Biochemist: Which surface does this 67-residue minibinder cover on its target, a bacterial response regulatory domain-containing protein?

Target: MSHVLVIDDDADVRWVISRAVQSDGHTVTEAADGQEGLRRFAEVPADLVITDILMPEREGIETIIELRRQRPDLPILAISGGSATTGREGLLESADLLGATRVLPKPFALEQLRAVVHGLLGGERA

Starting binder: QEEEELEALKEELKEKFGIEVKVKKSKGGKSFIVEVRDPDGEKEIFIADSDQLFEFFKKLIEEKEKQ

Here is the predicted structure of the unmutated complex.
């Protein structure tokens, strides 16, 4: 069991992601923007952060940079929207430059998200 | 226009493969939550951006035509 912070300004999307993560036995803290996410992370540190890259208050990019500064080894899963043209060579290089551990481009299946989360949390221990 | 093409793709999925698709636009308007139910009754939920539905449905049809 791990604790996951989900940061997304779209309440419906945030809810669906949170439910998928909880269905695997993890606990979840939700945040609607990067500032709230950073505050809640300071209150209850998470083992994994799932964040949307494109958020209105502060871009998800700034959130990733700050989380990485605070926790160099923290797994960060970035969700990338349809504006993939912001990267020159693709999402993996963008994630590396941003400090995210993994990028999950839309569209994605919730099962795909659950599998990525499982891998980032090191999988189930024997 | 776009809505008409999406409905045509949804009908093609149902007529050709027995696949039912439900689409909900998120409250924030930037995403779609897509429920895909295959003929066996199994559901899969996808999250897509609003400009990705055509390509998503087209790829789904192409994958099913290969089977």

Structural biologist: It covers an acidic patch at D9, D10 and D12, the nonpolar V13, a loop around G82, and the stretch from K106 to L110, which pairs with the binder's third strand. All structures and binding outcomes here are computed, not measured. Mutated residues are the binder's, and their contact partners are the target's.

Biochemist: I47 packs on V13, I17, K106, F108 and L110, while D49 salt-bridges K106 and hydrogen-bonds to G82's backbone. Which binds more strongly, I47V/D49E or the start?

Structural biologist: Neither; the predictions look equivalent. Valine loses I17 and L110 but keeps the backbone pairing with F108, and glutamate only packs on G81 and K106. The lost contacts may be dispensable.

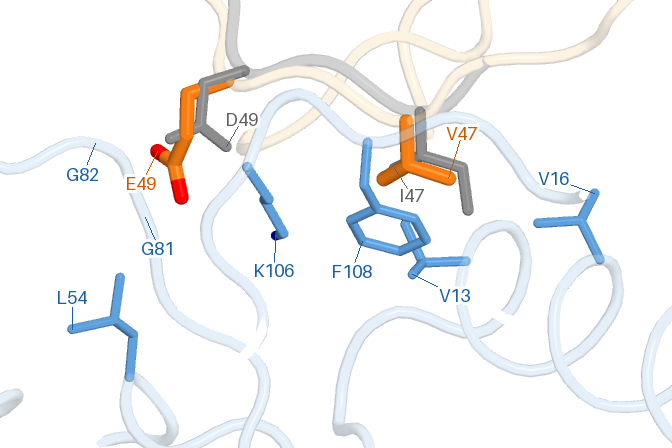
I47V/D49E near the target's V13, G82 and K106, with old side chains gray, new ones orange and target residues blue. In every panel, a dashed line is a polar contact in that particular model; the description keeps to bonds found in a majority of the models.

Biochemist: G28 grazes D10, E44 touches A109, F46 covers F108 and A109, and A48 grazes K106 and P107. Would ordering G28N/E44K/F46V/A48R give me a better binder?

Structural biologist: No, a worse one is predicted. N28 and R48 pack on D10 and P107, but K44 loses contact, V46 loses F108, and the binder's D49, Q52 and F56 lose interactions. The blame cannot be apportioned.

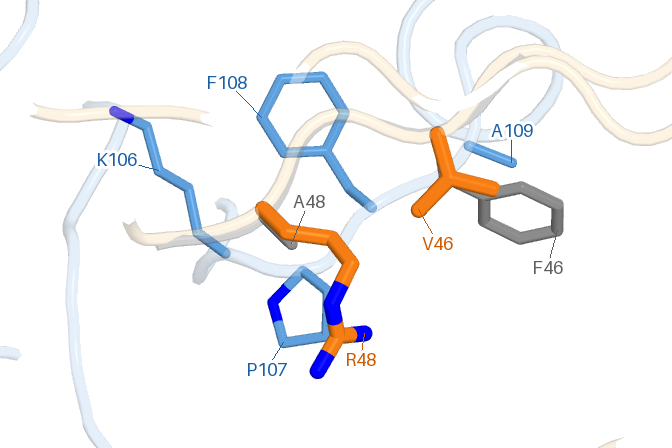
F46V/A48R near the target's P107, F108 and A109.

Biochemist: Is the binder improved by I47V/A48V, at the broadly packed isoleucine and the alanine skimming P107?

Structural biologist: In the model, yes, and this becomes the best design so far. V48 packs on P107. Since V47 brought no gain earlier, I suspect the extra nonpolar bulk against the proline ring.

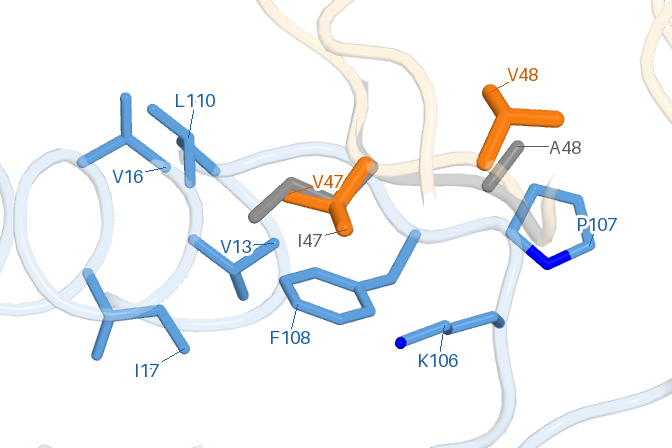
I47V/A48V near the target's V13, P107 and F108.

Biochemist: Q1 has no steady contact, and D51 only brushes S83. Does Q1S/D51K raise, lower or preserve binding?

Structural biologist: It raises predicted binding, so both mutations stay. S1 remains out of contact and K51 still just brushes S83, leaving the gain unexplained.

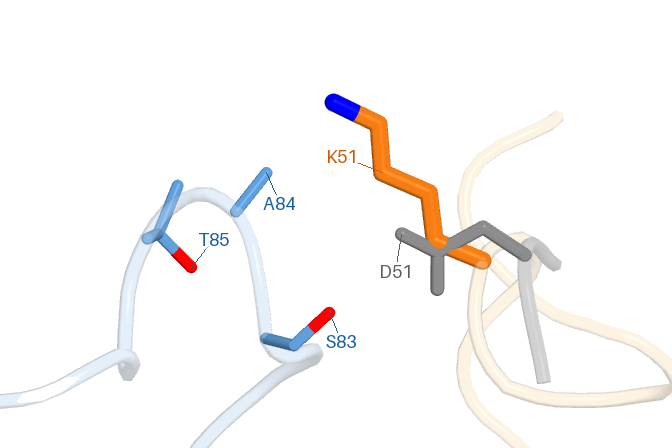
D51K near the target's S83, A84 and T85.

Biochemist: K30 salt-bridges the target's D9 and D52 and hydrogen-bonds to L54's backbone; V47 touches V13, K106 and F108. With K30Y/V47M, would the binder be poorer?

Structural biologist: Yes, the model says so. Methionine adds V16, but tyrosine makes no steady contact. Removing a positive charge from the acidic patch is a plausible cost.

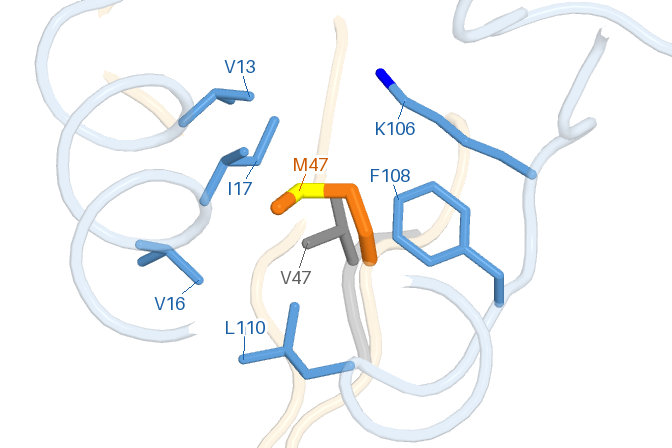
V47M near the target's V13, V16 and F108.

Biochemist: F46 and V47 both touch F108. How does F46Y/V47I rank against the best design so far?

Structural biologist: They are predicted to be level. Both positions keep their partners, probably because tyrosine preserves the aromatic ring and isoleucine the branched shape.

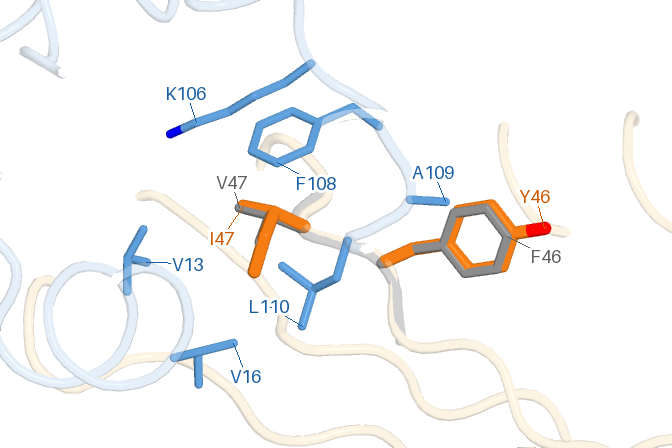
F46Y/V47I near the target's V13, F108 and A109.

Biochemist: G28's backbone now hydrogen-bonds to D10, F46 covers F108 and A109, K51 brushes S83, and F56 packs on P107. Would G28H/F46I/K51Y/F56N get me a better binder?

Structural biologist: No, a far worse one, by prediction. H28 bonds to D9's backbone and Y51 packs on S83, but I46 loses F108 and N56 hardly reaches P107. Losing both aromatic rings may outweigh the additions.

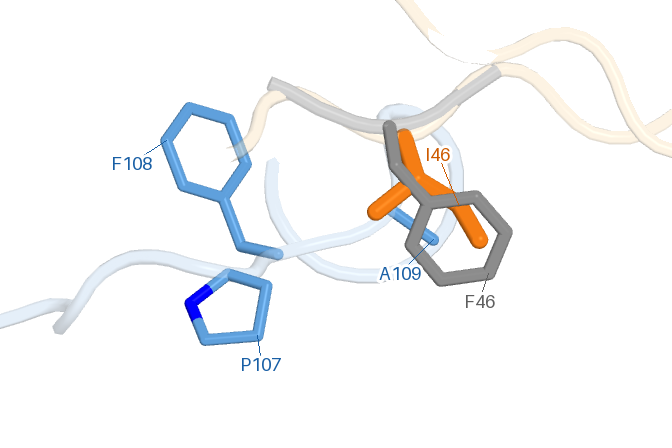
F46I near the target's P107, F108 and A109.

Biochemist: S26 hydrogen-bonds to D10, and S31 to K106. Does S26T/S31N improve things?

Structural biologist: Computationally, it does, and both are carried forward. T26 keeps its bond and adds packing on D10 and D12. N31 bonds to both D10 and K106 and touches V13. An amide can donate and accept hydrogen bonds, which may suit these oppositely charged partners.

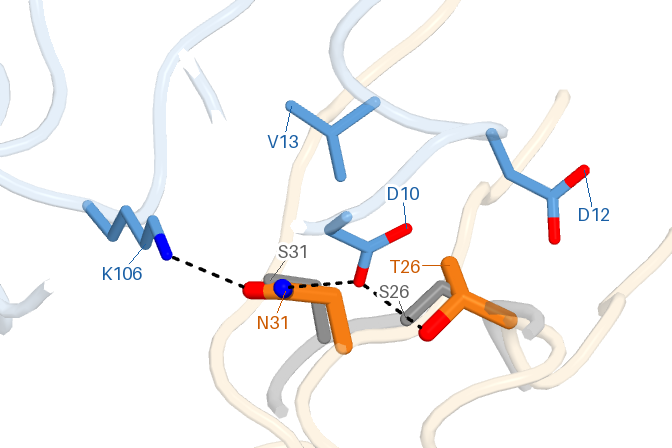
S26T/S31N near the target's D10, D12, V13 and K106.

Biochemist: K25 has no steady partner, and D49 now just packs on K106. What does K25L/D49E do to binding?

Structural biologist: It preserves it, in the model. L25 stays out of contact and E49 adds G81, apparently too little to matter.

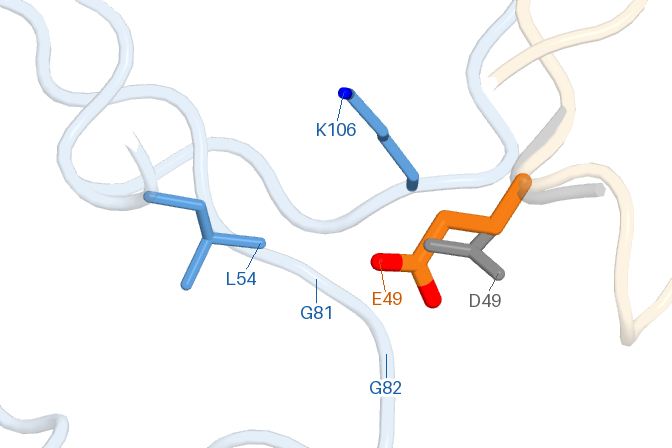
D49E near the target's G81, G82 and K106.

Biochemist: Suppose G28S/D49E/L53I/F57L were present. Of those residues, only D49 currently has a steady contact, with K106. Would the binder be poorer?

Structural biologist: No, it is predicted to be better, and all four stay. S28 hydrogen-bonds to D10, and E49 to G82's backbone, while I53 and L57 make no steady contact. A small hydroxyl beside the aspartate is a plausible contributor, though nothing isolates it.

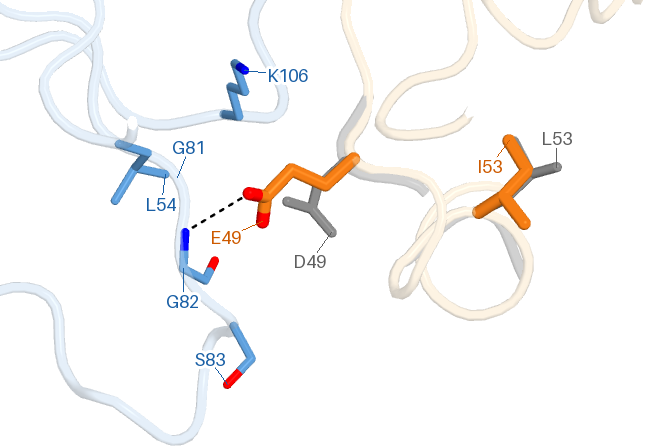
D49E/L53I near the target's G81, G82 and K106.

Biochemist: K27's backbone bonds to D12, and E49 reaches G81, G82 and K106. Which is stronger, K27D/E49D or the best design so far?

Structural biologist: The predictions are about equal. D27 keeps the backbone bond despite the like charge of D12, and D49 loses the G82 bond. Neither side chain seems decisive.

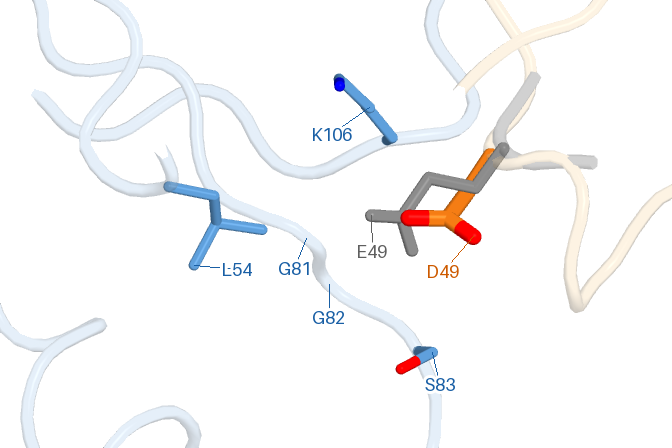
E49D near the target's G81, G82 and K106.

Biochemist: V47 sits against V13, K106 and F108, and F56 against P107. Would ordering V47M/F56M give me a better binder?

Structural biologist: No, expect a worse one. M47 trades K106 for V16, M56 still touches P107, and the binder's E49 loses its G82 bond. Flexible methionines may fit less snugly than a branched side chain and a ring.

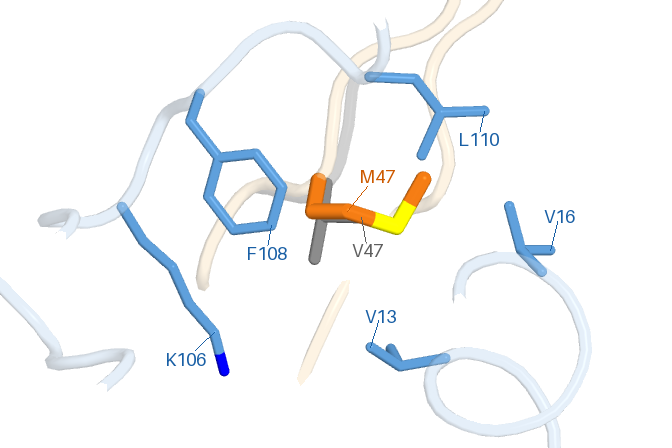
V47M near the target's V13, V16, K106 and F108.

Biochemist: I33 packs on V13 and V16, V47 on V13, K106 and F108, and V48 on P107; E55 has no steady partner. Is I33Y/V47A/V48L/E55P an improvement?

Structural biologist: No, predicted binding is far worse, and the model cannot place the binder reliably. With no contacts to read, I can only suspect that resizing three packing residues and putting proline in a helix disrupts the fit or fold.

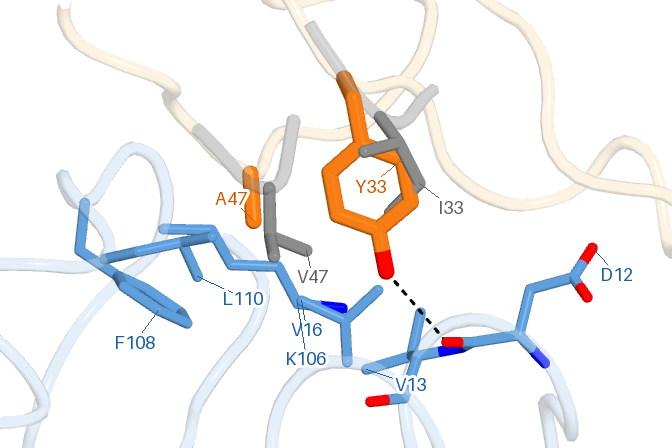
I33Y/V47A near the target's V13, V16 and F108.

Biochemist: E44 touches A109 and lies near the like-charged E111, while E55 is out of contact. Does E44Q/E55H raise, lower or preserve binding?

Structural biologist: Predicted binding is preserved. Q44 removes the repulsion but only skims A109 and E111, and H55 has no steady partner. These positions seem tolerant.

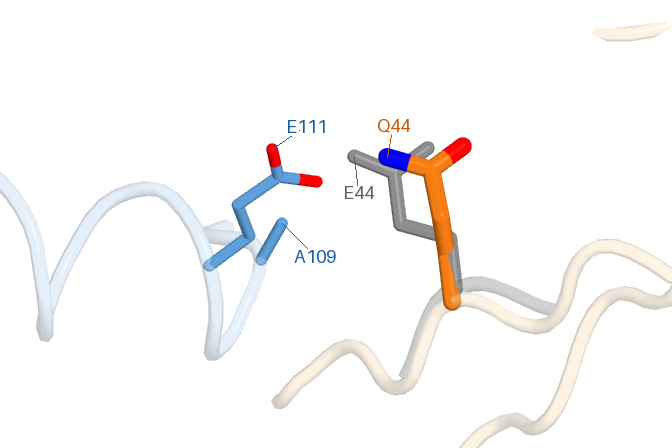
E44Q near the target's A109 and E111.

Biochemist: F46 covers F108 and A109, and F56 covers P107. Would F46H/F56L make a poorer binder?

Structural biologist: Yes, far poorer in the prediction. Both keep their partners, though the binder's E49 loses its G82 bond, so the contacts hardly explain the size of the drop. Large, hydrophobic rings may cover this stretch better than polar histidine or smaller leucine.

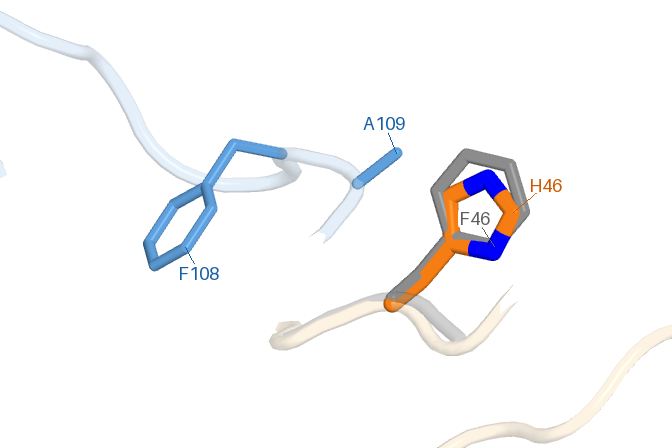
F46H near the target's F108 and A109.

Biochemist: T26 hydrogen-bonds to D10, and I45 packs and pairs backbones with L110. How does T26V/I45L rank?

Structural biologist: The best design so far is predicted to bind more strongly. L45 keeps its contacts, while V26 packs on D10 and D12 without the hydrogen bond. That points to the missing hydroxyl, though leucine may contribute.

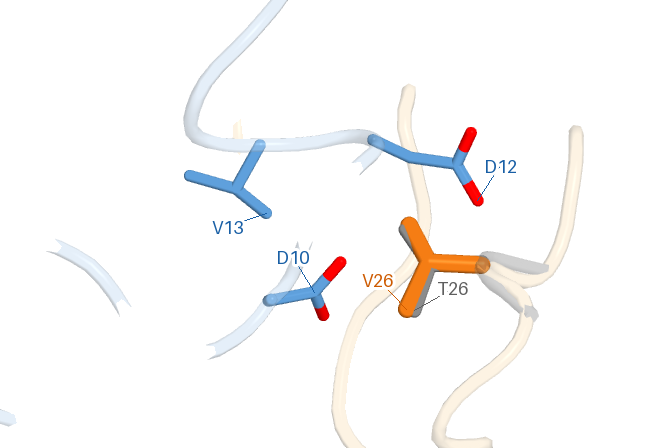
T26V near the target's D10, D12 and V13.

Biochemist: T26 and N31 both bond to D10, and N31 also to K106. Would T26H/N31D give me a better binder?

Structural biologist: No, a worse one, as modelled. H26 loses D10 and bonds to D12 through its backbone. D31 salt-bridges K106 but sits close to the target's D10 and D52, where repulsion probably offsets that gain.

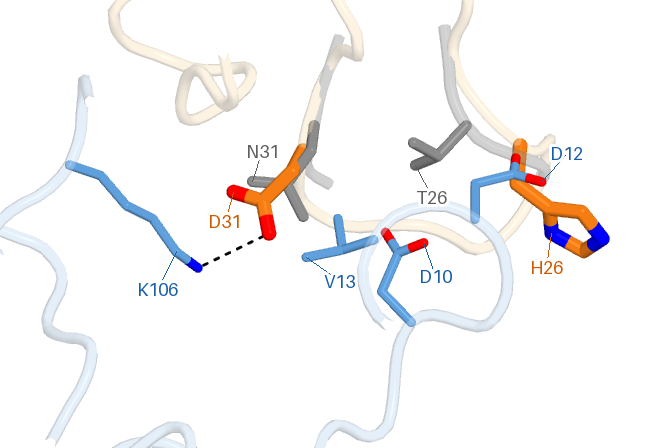
T26H/N31D near the target's D10, D12 and K106.

Biochemist: V48 and F56 both pack on P107. Is the binder improved by V48T/F56M?

Structural biologist: It appears not; predicted binding worsens. Both still touch P107, but a polar hydroxyl and a flexible chain may be poorer partners for proline's nonpolar ring.

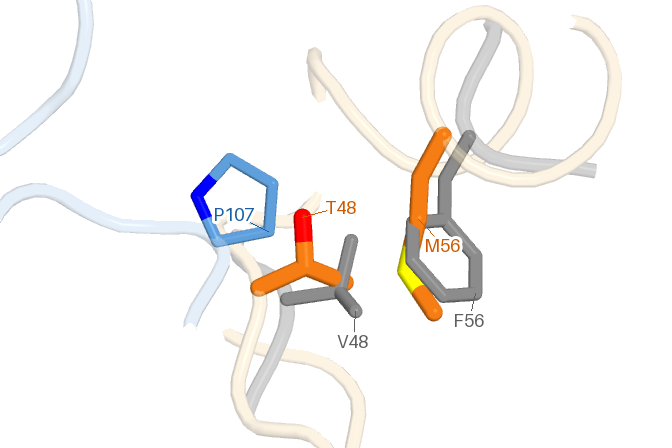
V48T/F56M near the target's P107.

Biochemist: I45 rests on L110, and V48 on P107. What does I45V/V48A do to binding?

Structural biologist: It lowers it, by prediction. V45 keeps its L110 contacts, but A48 scarcely reaches P107. This fits the earlier gain with V48, although neither variant changes that position alone.

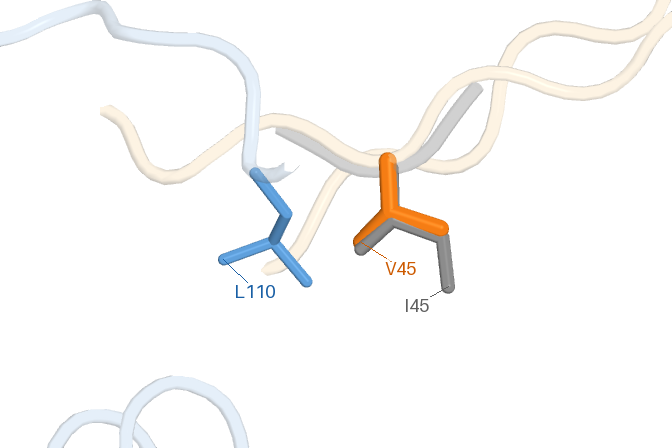
I45V near the target's L110.

Biochemist: Which design is best overall?

Structural biologist: The one carrying Q1S/S26T/G28S/S31N/I47V/A48V/D49E/D51K/L53I/F57L. It is predicted to bind far better than the start, with a confidently modelled interface.

Final binder: SEEEELEALKEELKEKFGIEVKVKKTKSGKNFIVEVRDPDGEKEIFVVESKQIFEFLKKLIEEKEKQ

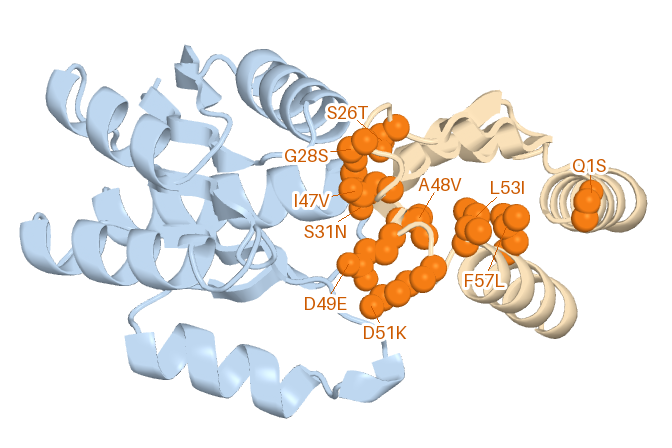
The final complex, with the target pale blue, the binder pale orange and side chains that differ from the start as orange spheres.

Biochemist: So what does this target want from a binder?

Structural biologist: The predictions favor a strand whose backbone pairs with the target's L110 and F108 through binder positions 45 and 47, with isoleucine at 45 and valine or isoleucine at 47. Nonpolar packing surrounds it: phenylalanine or tyrosine at 46 over F108 and A109, V48 and F56 on P107, and I33 on V13 and V16. At the acidic patch, they favor small hydroxyls at 26 and 28 for D10, lysine at 30 for D9, and a neutral amide at 31 between D10 and K106. Binder positions 27, 44 and 49 look more forgiving.

Because mutations always came in groups, the warnings are inferences. The predictions argue against losing the large rings at 46 and 56, methionine at 47, a tiny or polar residue at 48, removing the hydroxyl at 26, and an acid at 31.